Mutations in an antibody Fv designed against a Bacillota VRR-NUC domain-containing protein

Target sequence: MRERDVEQYLKKQIKDRGGKSWKWTSPGVRGVPDQILTLPNGLVVFVEVKEENGRLRPDQQRVLDVLDALNQDTYVVYGKEGVDNLICDLEAWGMFDNGAR

Starting Fv: VH: EVQLQQSGTVLARPGASVKMSCEASGYTSALGLMHWLKKRPGQGLEWIGTILLYNGATSYNQRFKGKAKLTAVTSTSTAYMELSSLTNEDSAVYYCTRNGYLNPRLIFFKYWGQGTTLTVSS VL: DIQMTQTTSSLSASLGDRVTISCRASQDISKSLTWYQQKPDGTVKLLIYYSNTLQSGVPSRFSGSGSGTDYSLTISNLEQEDVANYFCQQSRSSVLTFGGGTKLEIK

The two are predicted to dock like this:
Amino acid sequence: MRERDVEQYLKKQIKDRGGKSWKWTSPGVRGVPDQILTLPNGLVVFVEVKEENGRLRPDQQRVLDVLDALNQDTYVVYGKEGVDNLICDLEAWGMFDNGAR
Amino acid sequence: EVQLQQSGTVLARPGASVKMSCEASGYTSALGLMHWLKKRPGQGLEWIGTILLYNGATSYNQRFKGKAKLTAVTSTSTAYMELSSLTNEDSAVYYCTRNGYLNPRLIFFKYWGQGTTLTVSS
Amino acid sequence: DIQMTQTTSSLSASLGDRVTISCRASQDISKSLTWYQQKPDGTVKLLIYYSNTLQSGVPSRFSGSGSGTDYSLTISNLEQEDVANYFCQQSRSSVLTFGGGTKLEIK
Repeated sequence: MRERDVEQYLKKQIKDRGGKSWKWTSPGVRGVPDQILTLPNGLVVFVEVKEENGRLRPDQQRVLDVLDALNQDTYVVYGKEGVDNLICDLEAWGMFDNGAR
Repeated sequence: EVQLQQSGTVLARPGASVKMSCEASGYTSALGLMHWLKKRPGQGLEWIGTILLYNGATSYNQRFKGKAKLTAVTSTSTAYMELSSLTNEDSAVYYCTRNGYLNPRLIFFKYWGQGTTLTVSS
Repeated sequence: DIQMTQTTSSLSASLGDRVTISCRASQDISKSLTWYQQKPDGTVKLLIYYSNTLQSGVPSRFSGSGSGTDYSLTISNLEQEDVANYFCQQSRSSVLTFGGGTKLEIK
């Protein structure tokens, strides 16, 4: 499964659960995470999407480190299984519950 | 930025239990993981276990299962570790840490508490 | 468990020197290797993660290299504040393990 296919799978899984995954492009800044998830509970999660055998580039690692230092929620997924694990975690953590507003 | 404040030095007798704490100040991340490590003089660090502050989910090093119990209070961003049935081998400095960004293929400890010294003696 | 070995337990060097500290894994860890500095007062600081990514705020005289089973931390232009214990950690497996450390002293 290519990285683009993993990205589309993530978008569908998030949309099916009441969230939205937005492709993030940032002119002039390399390495931003591929997706911004906006979830029904009001939280935002930055997600870097990789195919199963993919690796983070150094610029991607630096941006993720900055986001973490700013207390943002970040997650790196590898392949379809990585997406399934993220979705399972978000469900278990109540991130798709919209009653907390 | 995250700062980790650990509870103070503990003196305990063999057979007792002790509970130590690690409070994360300035911490607002919902997906934050806290890790506990053991350091004895002349030895490398040992990973004890990990807890997700948000829901209390834990993962343990098998060597510490039954010895250590990890809990958390989400409202105060505080993790706790209870060590039971203490022996001299439990005398160590214990660190809490928090990893950097979440990557299932790379766990690195970006933030460190100052350590809690436990001395077990009769 | 993956064993992490730092064969040099202590190292003595002069101010301004270039030193290299080695760490070997018992199996391929695919650059999932992190370096830490522990000062004499016990405080621990992250230096380098993913083999060679320098943590923000760490002086550029620190660098990391390696792949597979063999990894190195290099400190250039050694300063008095670099007196510390340096240890590695792997996260390739779910059981995290650490090297025994290399204590650096300035003569």

The site comprised a helical stretch (Gln61 to Asp68), the adjoining loop and strand (Asn71 to Tyr78), a hydrophobic patch around Trp93 and a loop bearing Arg55. All structures and binding outcomes reported here were computed, and none was measured. Binder residues are marked VH or VL, and unmarked residues are the target's. Numbering is sequential along each chain.

1. Following VH p.Leu52Asn and VH p.Gly100Ala, the Fv was predicted to bind far more weakly than the starting design. VH Asn52 still met Trp93, but offered its ring a polar amide in place of leucine. VH Ala100 pressed against Asp68, which glycine had only grazed. Poorer hydrophobic packing or crowding could have been responsible, and neither mutation was kept.

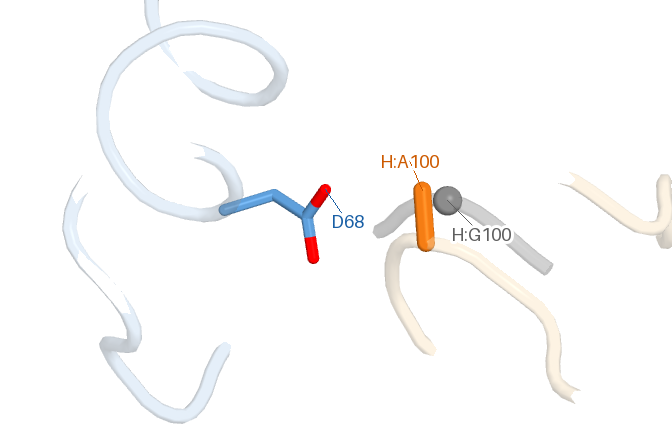
VH p.Gly100Ala beside Asp68, with the old residue in gray, the new in orange and the target in blue. Each close-up shows one of several predicted models, with close polar atoms joined by dashes; the text goes by what most predictions agree on, which may be fewer bonds.

2. Due to VH p.Tyr101Asn and VH p.Tyr111Met, the modelled interaction was severely undermined. VH Tyr101 had rested against Leu56, Leu64, Asp65 and Val76, whereas VH Tyr111 had only brushed Asp68 and Ala69. The variant could not be placed reliably, so loss of the VH Tyr101 ring was a plausible but unisolated cause.

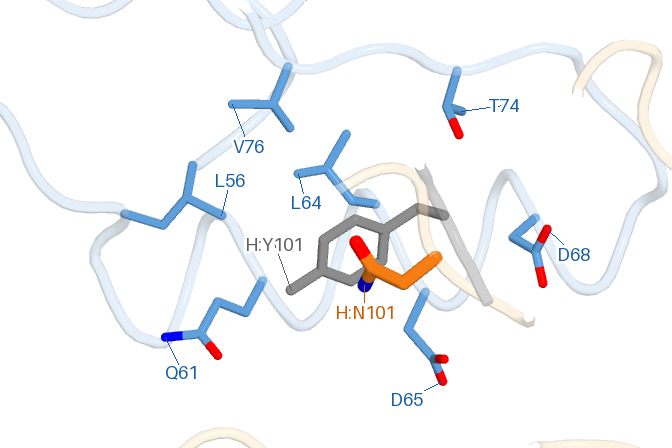
VH p.Tyr101Asn, overlaid on the earlier pose, with Leu56, Leu64, Asp65 and Val76.

3. Against the starting design, the variant with VH p.Pro104Ser and VL p.Thr53Ser won on predicted affinity, and both mutations were carried forward. Proline, which lacks a backbone NH, had hardly engaged the target strand. VH Ser104 formed a backbone-to-backbone hydrogen bond with Val76, bonded to Asn85 and the Tyr78 backbone, and lay against Gly82. VL Ser53 lost threonine's hydrogen bond to Gln61. These contacts pointed toward the VH change, although it was not tested alone.

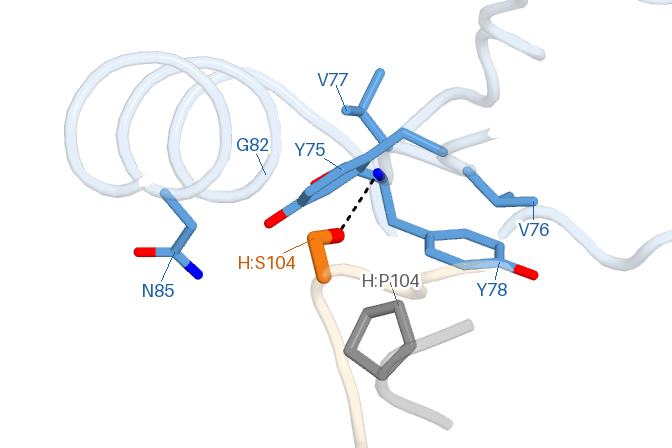
VH p.Pro104Ser with Val76, Tyr78, Gly82 and Asn85.

4. In the predictions, VH p.Ser104Arg appeared to compromise binding severely relative to design 3. Arginine touched Asn85 and formed a salt bridge with Asp89, but gave up serine's hydrogen bonds. The long side chain probably could not fit beside the strand.

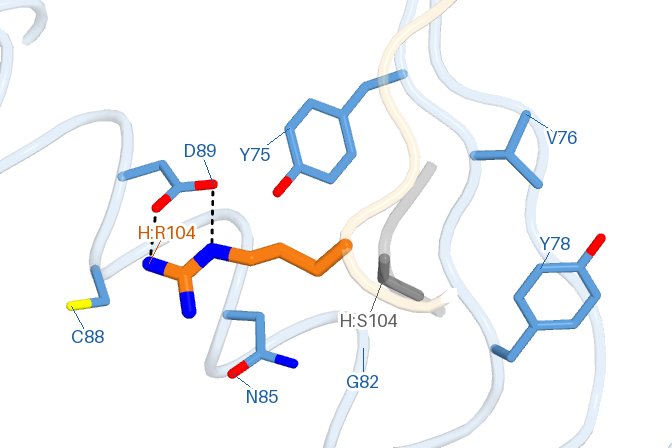
VH p.Ser104Arg with Val76, Tyr78, Asn85 and Asp89.

5. For VH p.Leu33Phe, the direction of predicted binding was downward. Both side chains contacted Trp93, but nearby VH Leu31 lost its packing against Leu43 and Leu90, suggesting that the larger ring disturbed the hydrophobic cluster.

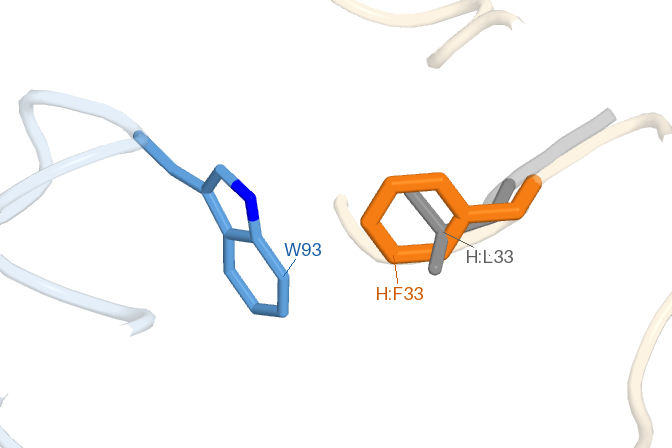
VH p.Leu33Phe next to Trp93.

6. Following VH p.Gly100Asp, the Fv was expected to bind more weakly than design 3. Where glycine had offered no side chain, a carboxylate now lay close to Asp65 and Asp68. The latter lost its salt bridge with VH Lys110 and its hydrogen bond to the VH Tyr101 backbone, consistent with repulsion between like charges.

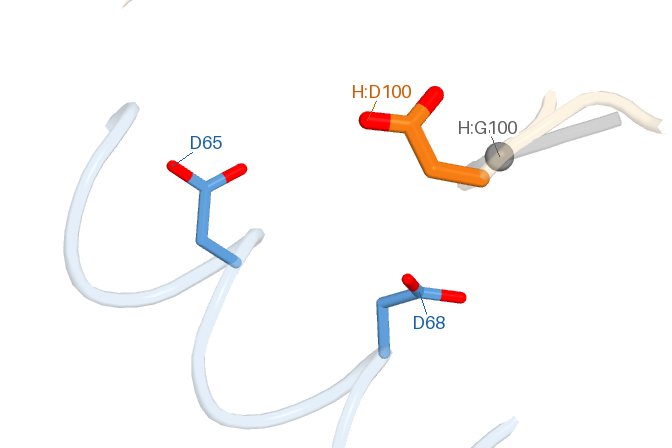
VH p.Gly100Asp with Asp65 and Asp68.

7. Due to VH p.Ser104Phe, the computed interaction was greatly weakened. Phenylalanine retained none of serine's contacts and merely skimmed Asp89. As with arginine, the position seemed too confined for a bulky residue.

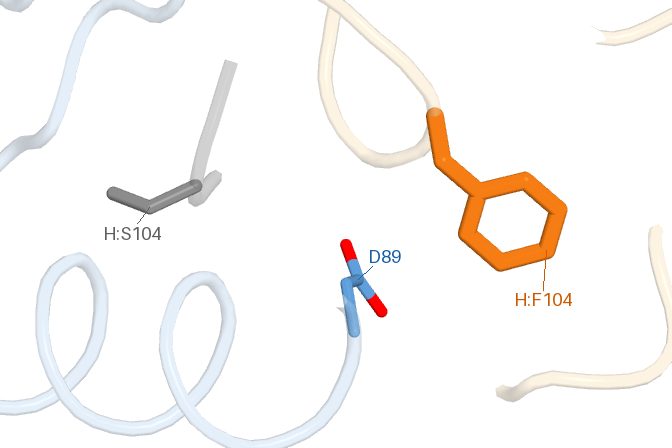
VH p.Ser104Phe near Asp89, with the earlier binder overlaid on the new pose.

8. Against design 3, the VH p.Ser29Pro variant won on predicted affinity and became the best design so far. Proline kept the contact with Asn71 and exchanged a hydrogen bond to Asp73 for packing against that residue. Its ring restricts the backbone and may have held CDR-H1 in a suitable shape.

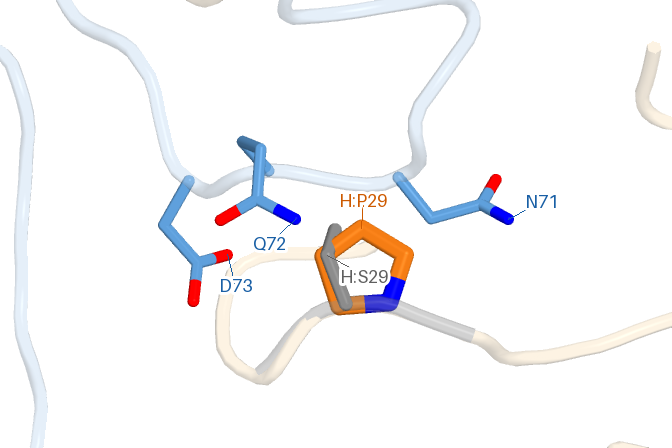
VH p.Ser29Pro with Asn71, Gln72 and Asp73.

9. As modelled, VL p.Asn52Asp appeared to be neutral and was not retained. A hydrogen bond to Arg55 became a salt bridge. The added attraction may have been offset by the cost of stripping water from the charges.

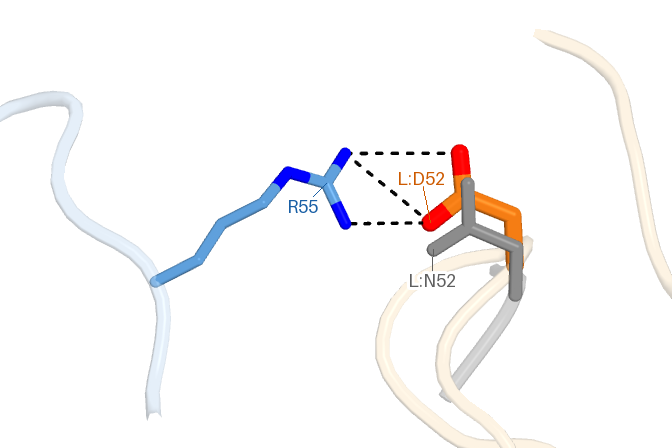
VL p.Asn52Asp beside target Arg55.

10. For VH p.Ala57Tyr, predicted binding showed no clear movement, and design 8 remained the reference. Tyrosine lay against Ala92 and Trp93, whereas alanine had scarcely reached Trp93. Extending coverage of this patch thus brought no evident benefit.

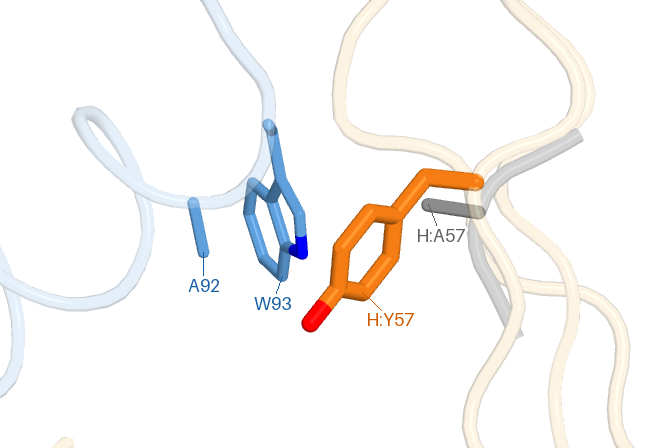
VH p.Ala57Tyr with Ala92 and Trp93.

11. Following VH p.Asn103Asp and VH p.Phe108Asn, the Fv was predicted to bind more strongly, and both mutations were kept. Before and after, VH residue 103 only brushed Tyr75, Val76 and Tyr78, and VH residue 108 made no lasting target contact. Elsewhere, VH Tyr101 gained packing against Leu56, while hydrogen bonds to Gly54 and Gln61 were lost. The contacts did not clearly explain the improvement.

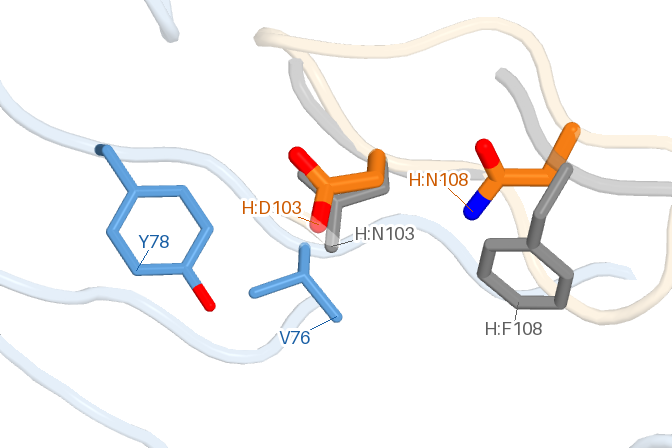
VH p.Asn103Asp and VH p.Phe108Asn with Val76 and Tyr78.

12. With VL p.Ser53Asp and VL p.Ser56Val, the modelled strength of the interaction was essentially undisturbed, and neither was adopted. VL Asp53 formed a salt bridge with Arg55, which serine had only grazed. VL Val56 traded a hydrogen bond to Asp65 for a backbone bond to Gln61 and packing against Gln61 and Arg62. VH Lys110 lost its salt bridge with Asp68, so gains and losses may have cancelled.

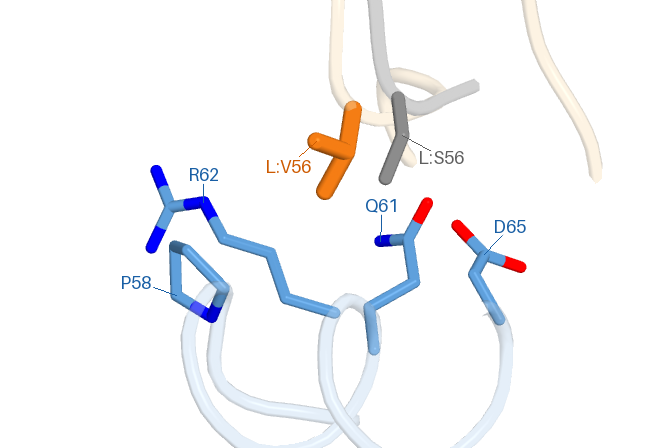
VL p.Ser56Val with Gln61, Arg62 and Asp65.

13. Against design 11, the best design so far, the VH p.Ser104Thr variant lost on predicted affinity. Threonine preserved the bonds to Val76 and Tyr78 and added contacts with Tyr75 and Val77, but touched Asn85 without hydrogen bonding to it. Even one extra methyl group apparently strained the fit, though less than arginine or phenylalanine had.

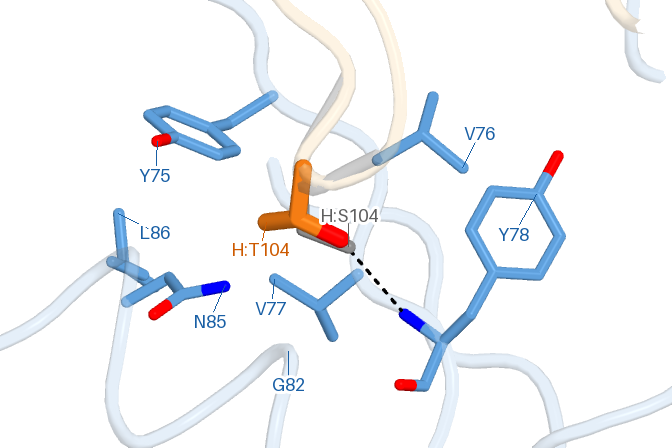
VH p.Ser104Thr with Tyr75 to Tyr78, Gly82 and Asn85.

14. In the calculations, VH p.Tyr101Phe with VL p.Ser56Asp appeared to compromise binding severely. VH Tyr101 had nestled among Leu56, Leu64, Thr74 and Val76, and VL Ser56 had hydrogen bonded to Asp65. No dependable arrangement emerged for the variant. Removing the tyrosine hydroxyl, placing an acid near Asp65, or both could have been the cause.

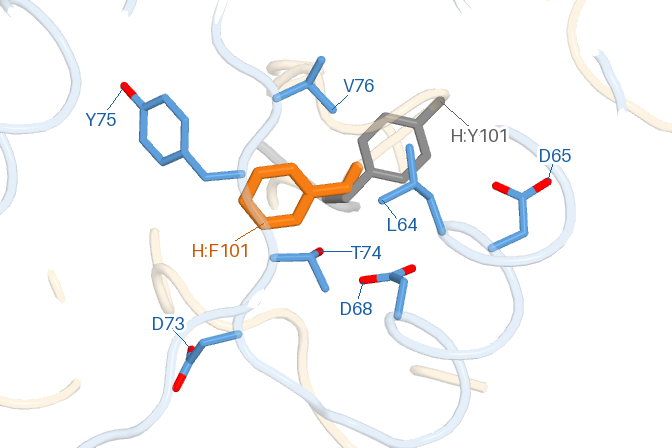
VH p.Tyr101Phe, overlaid on the earlier pose, with Leu64, Asp68, Thr74 and Val76.

15. For VH p.Asp103Glu, predicted binding moved downward. The longer side chain made fuller contact with Val76 and Tyr78, and hydrogen bonds to Gln61 and Gly54 appeared elsewhere, but VH Arg98 lost its salt bridge with Asp68. Since the charge was unchanged, the extra length may have shifted CDR-H3.

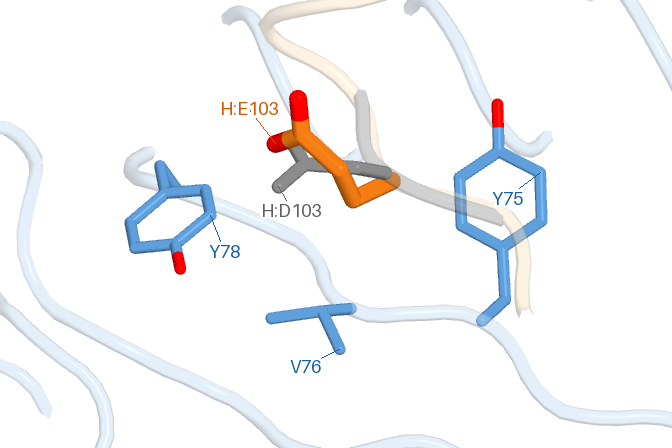
VH p.Asp103Glu with Tyr75, Val76 and Tyr78.

16. Against design 11, the variant with VL p.Tyr49Met and VL p.Gln55Arg roughly tied on predicted affinity and was set aside. VL Met49, in the framework, lost tyrosine's hydrogen bond to Gln61. VL Arg55 bonded to Gln61, which glutamine had hardly reached, and formed a salt bridge with Asp65, while VL Ser56 switched its bonding from Asp65 to Gln61. The polar network seemed rearranged without net gain.

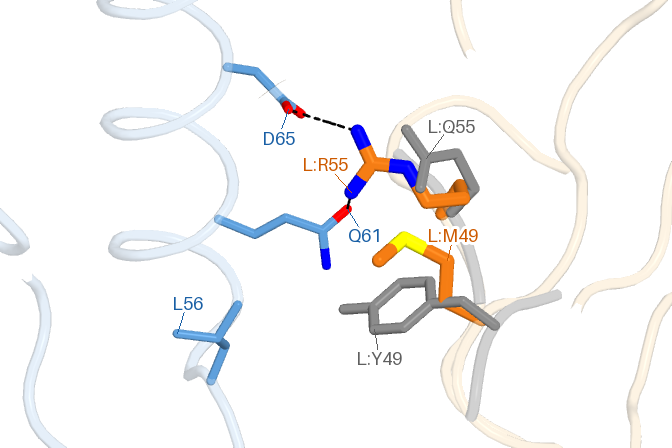
VL p.Gln55Arg and VL p.Tyr49Met with target Leu56, Gln61 and Asp65.

Design 11 was the best overall and was predicted to bind far better than the starting Fv, with a confidently modelled interface. It carried p.Ser29Pro, p.Asn103Asp, p.Pro104Ser and p.Phe108Asn in VH, and p.Thr53Ser in VL.

Final Fv: VH: EVQLQQSGTVLARPGASVKMSCEASGYTPALGLMHWLKKRPGQGLEWIGTILLYNGATSYNQRFKGKAKLTAVTSTSTAYMELSSLTNEDSAVYYCTRNGYLDSRLINFKYWGQGTTLTVSS VL: DIQMTQTTSSLSASLGDRVTISCRASQDISKSLTWYQQKPDGTVKLLIYYSNSLQSGVPSRFSGSGSGTDYSLTISNLEQEDVANYFCQQSRSSVLTFGGGTKLEIK

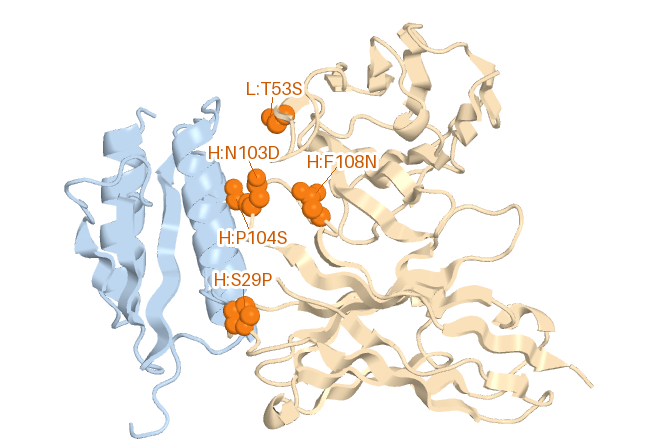
The final complex, with the target in pale blue, the binder in pale orange and side chains differing from the start as orange spheres.

Overall, the predictions favored a CDR-H3 paired with the target strand, through backbone hydrogen bonds from VH Leu102 and VH Ser104. VH position 104 was best served by small, polar serine, rather than branched or bulky residues. The favored designs kept aromatic VH Tyr101 against Leu64 and Val76, glycine at VH position 100, and basic VH Arg98 and VH Lys110 at the acidic Asp65 and Asp68 patch, where added negative charge was best avoided. Aspartate was preferred to glutamate at VH position 103, though its advantage over asparagine was seen only together with VH Asn108.

Beyond that loop, the predictions favored VH Pro29 beside Asn71 and leucines at VH positions 31, 33 and 52 around Trp93. Designs with a larger residue at VH position 33 or, in a paired change, a polar one at VH position 52 fared worse. VL supplied polar contacts to target Arg55, Gln61 and Asp65, and designs adding salt bridges there gained no predicted affinity.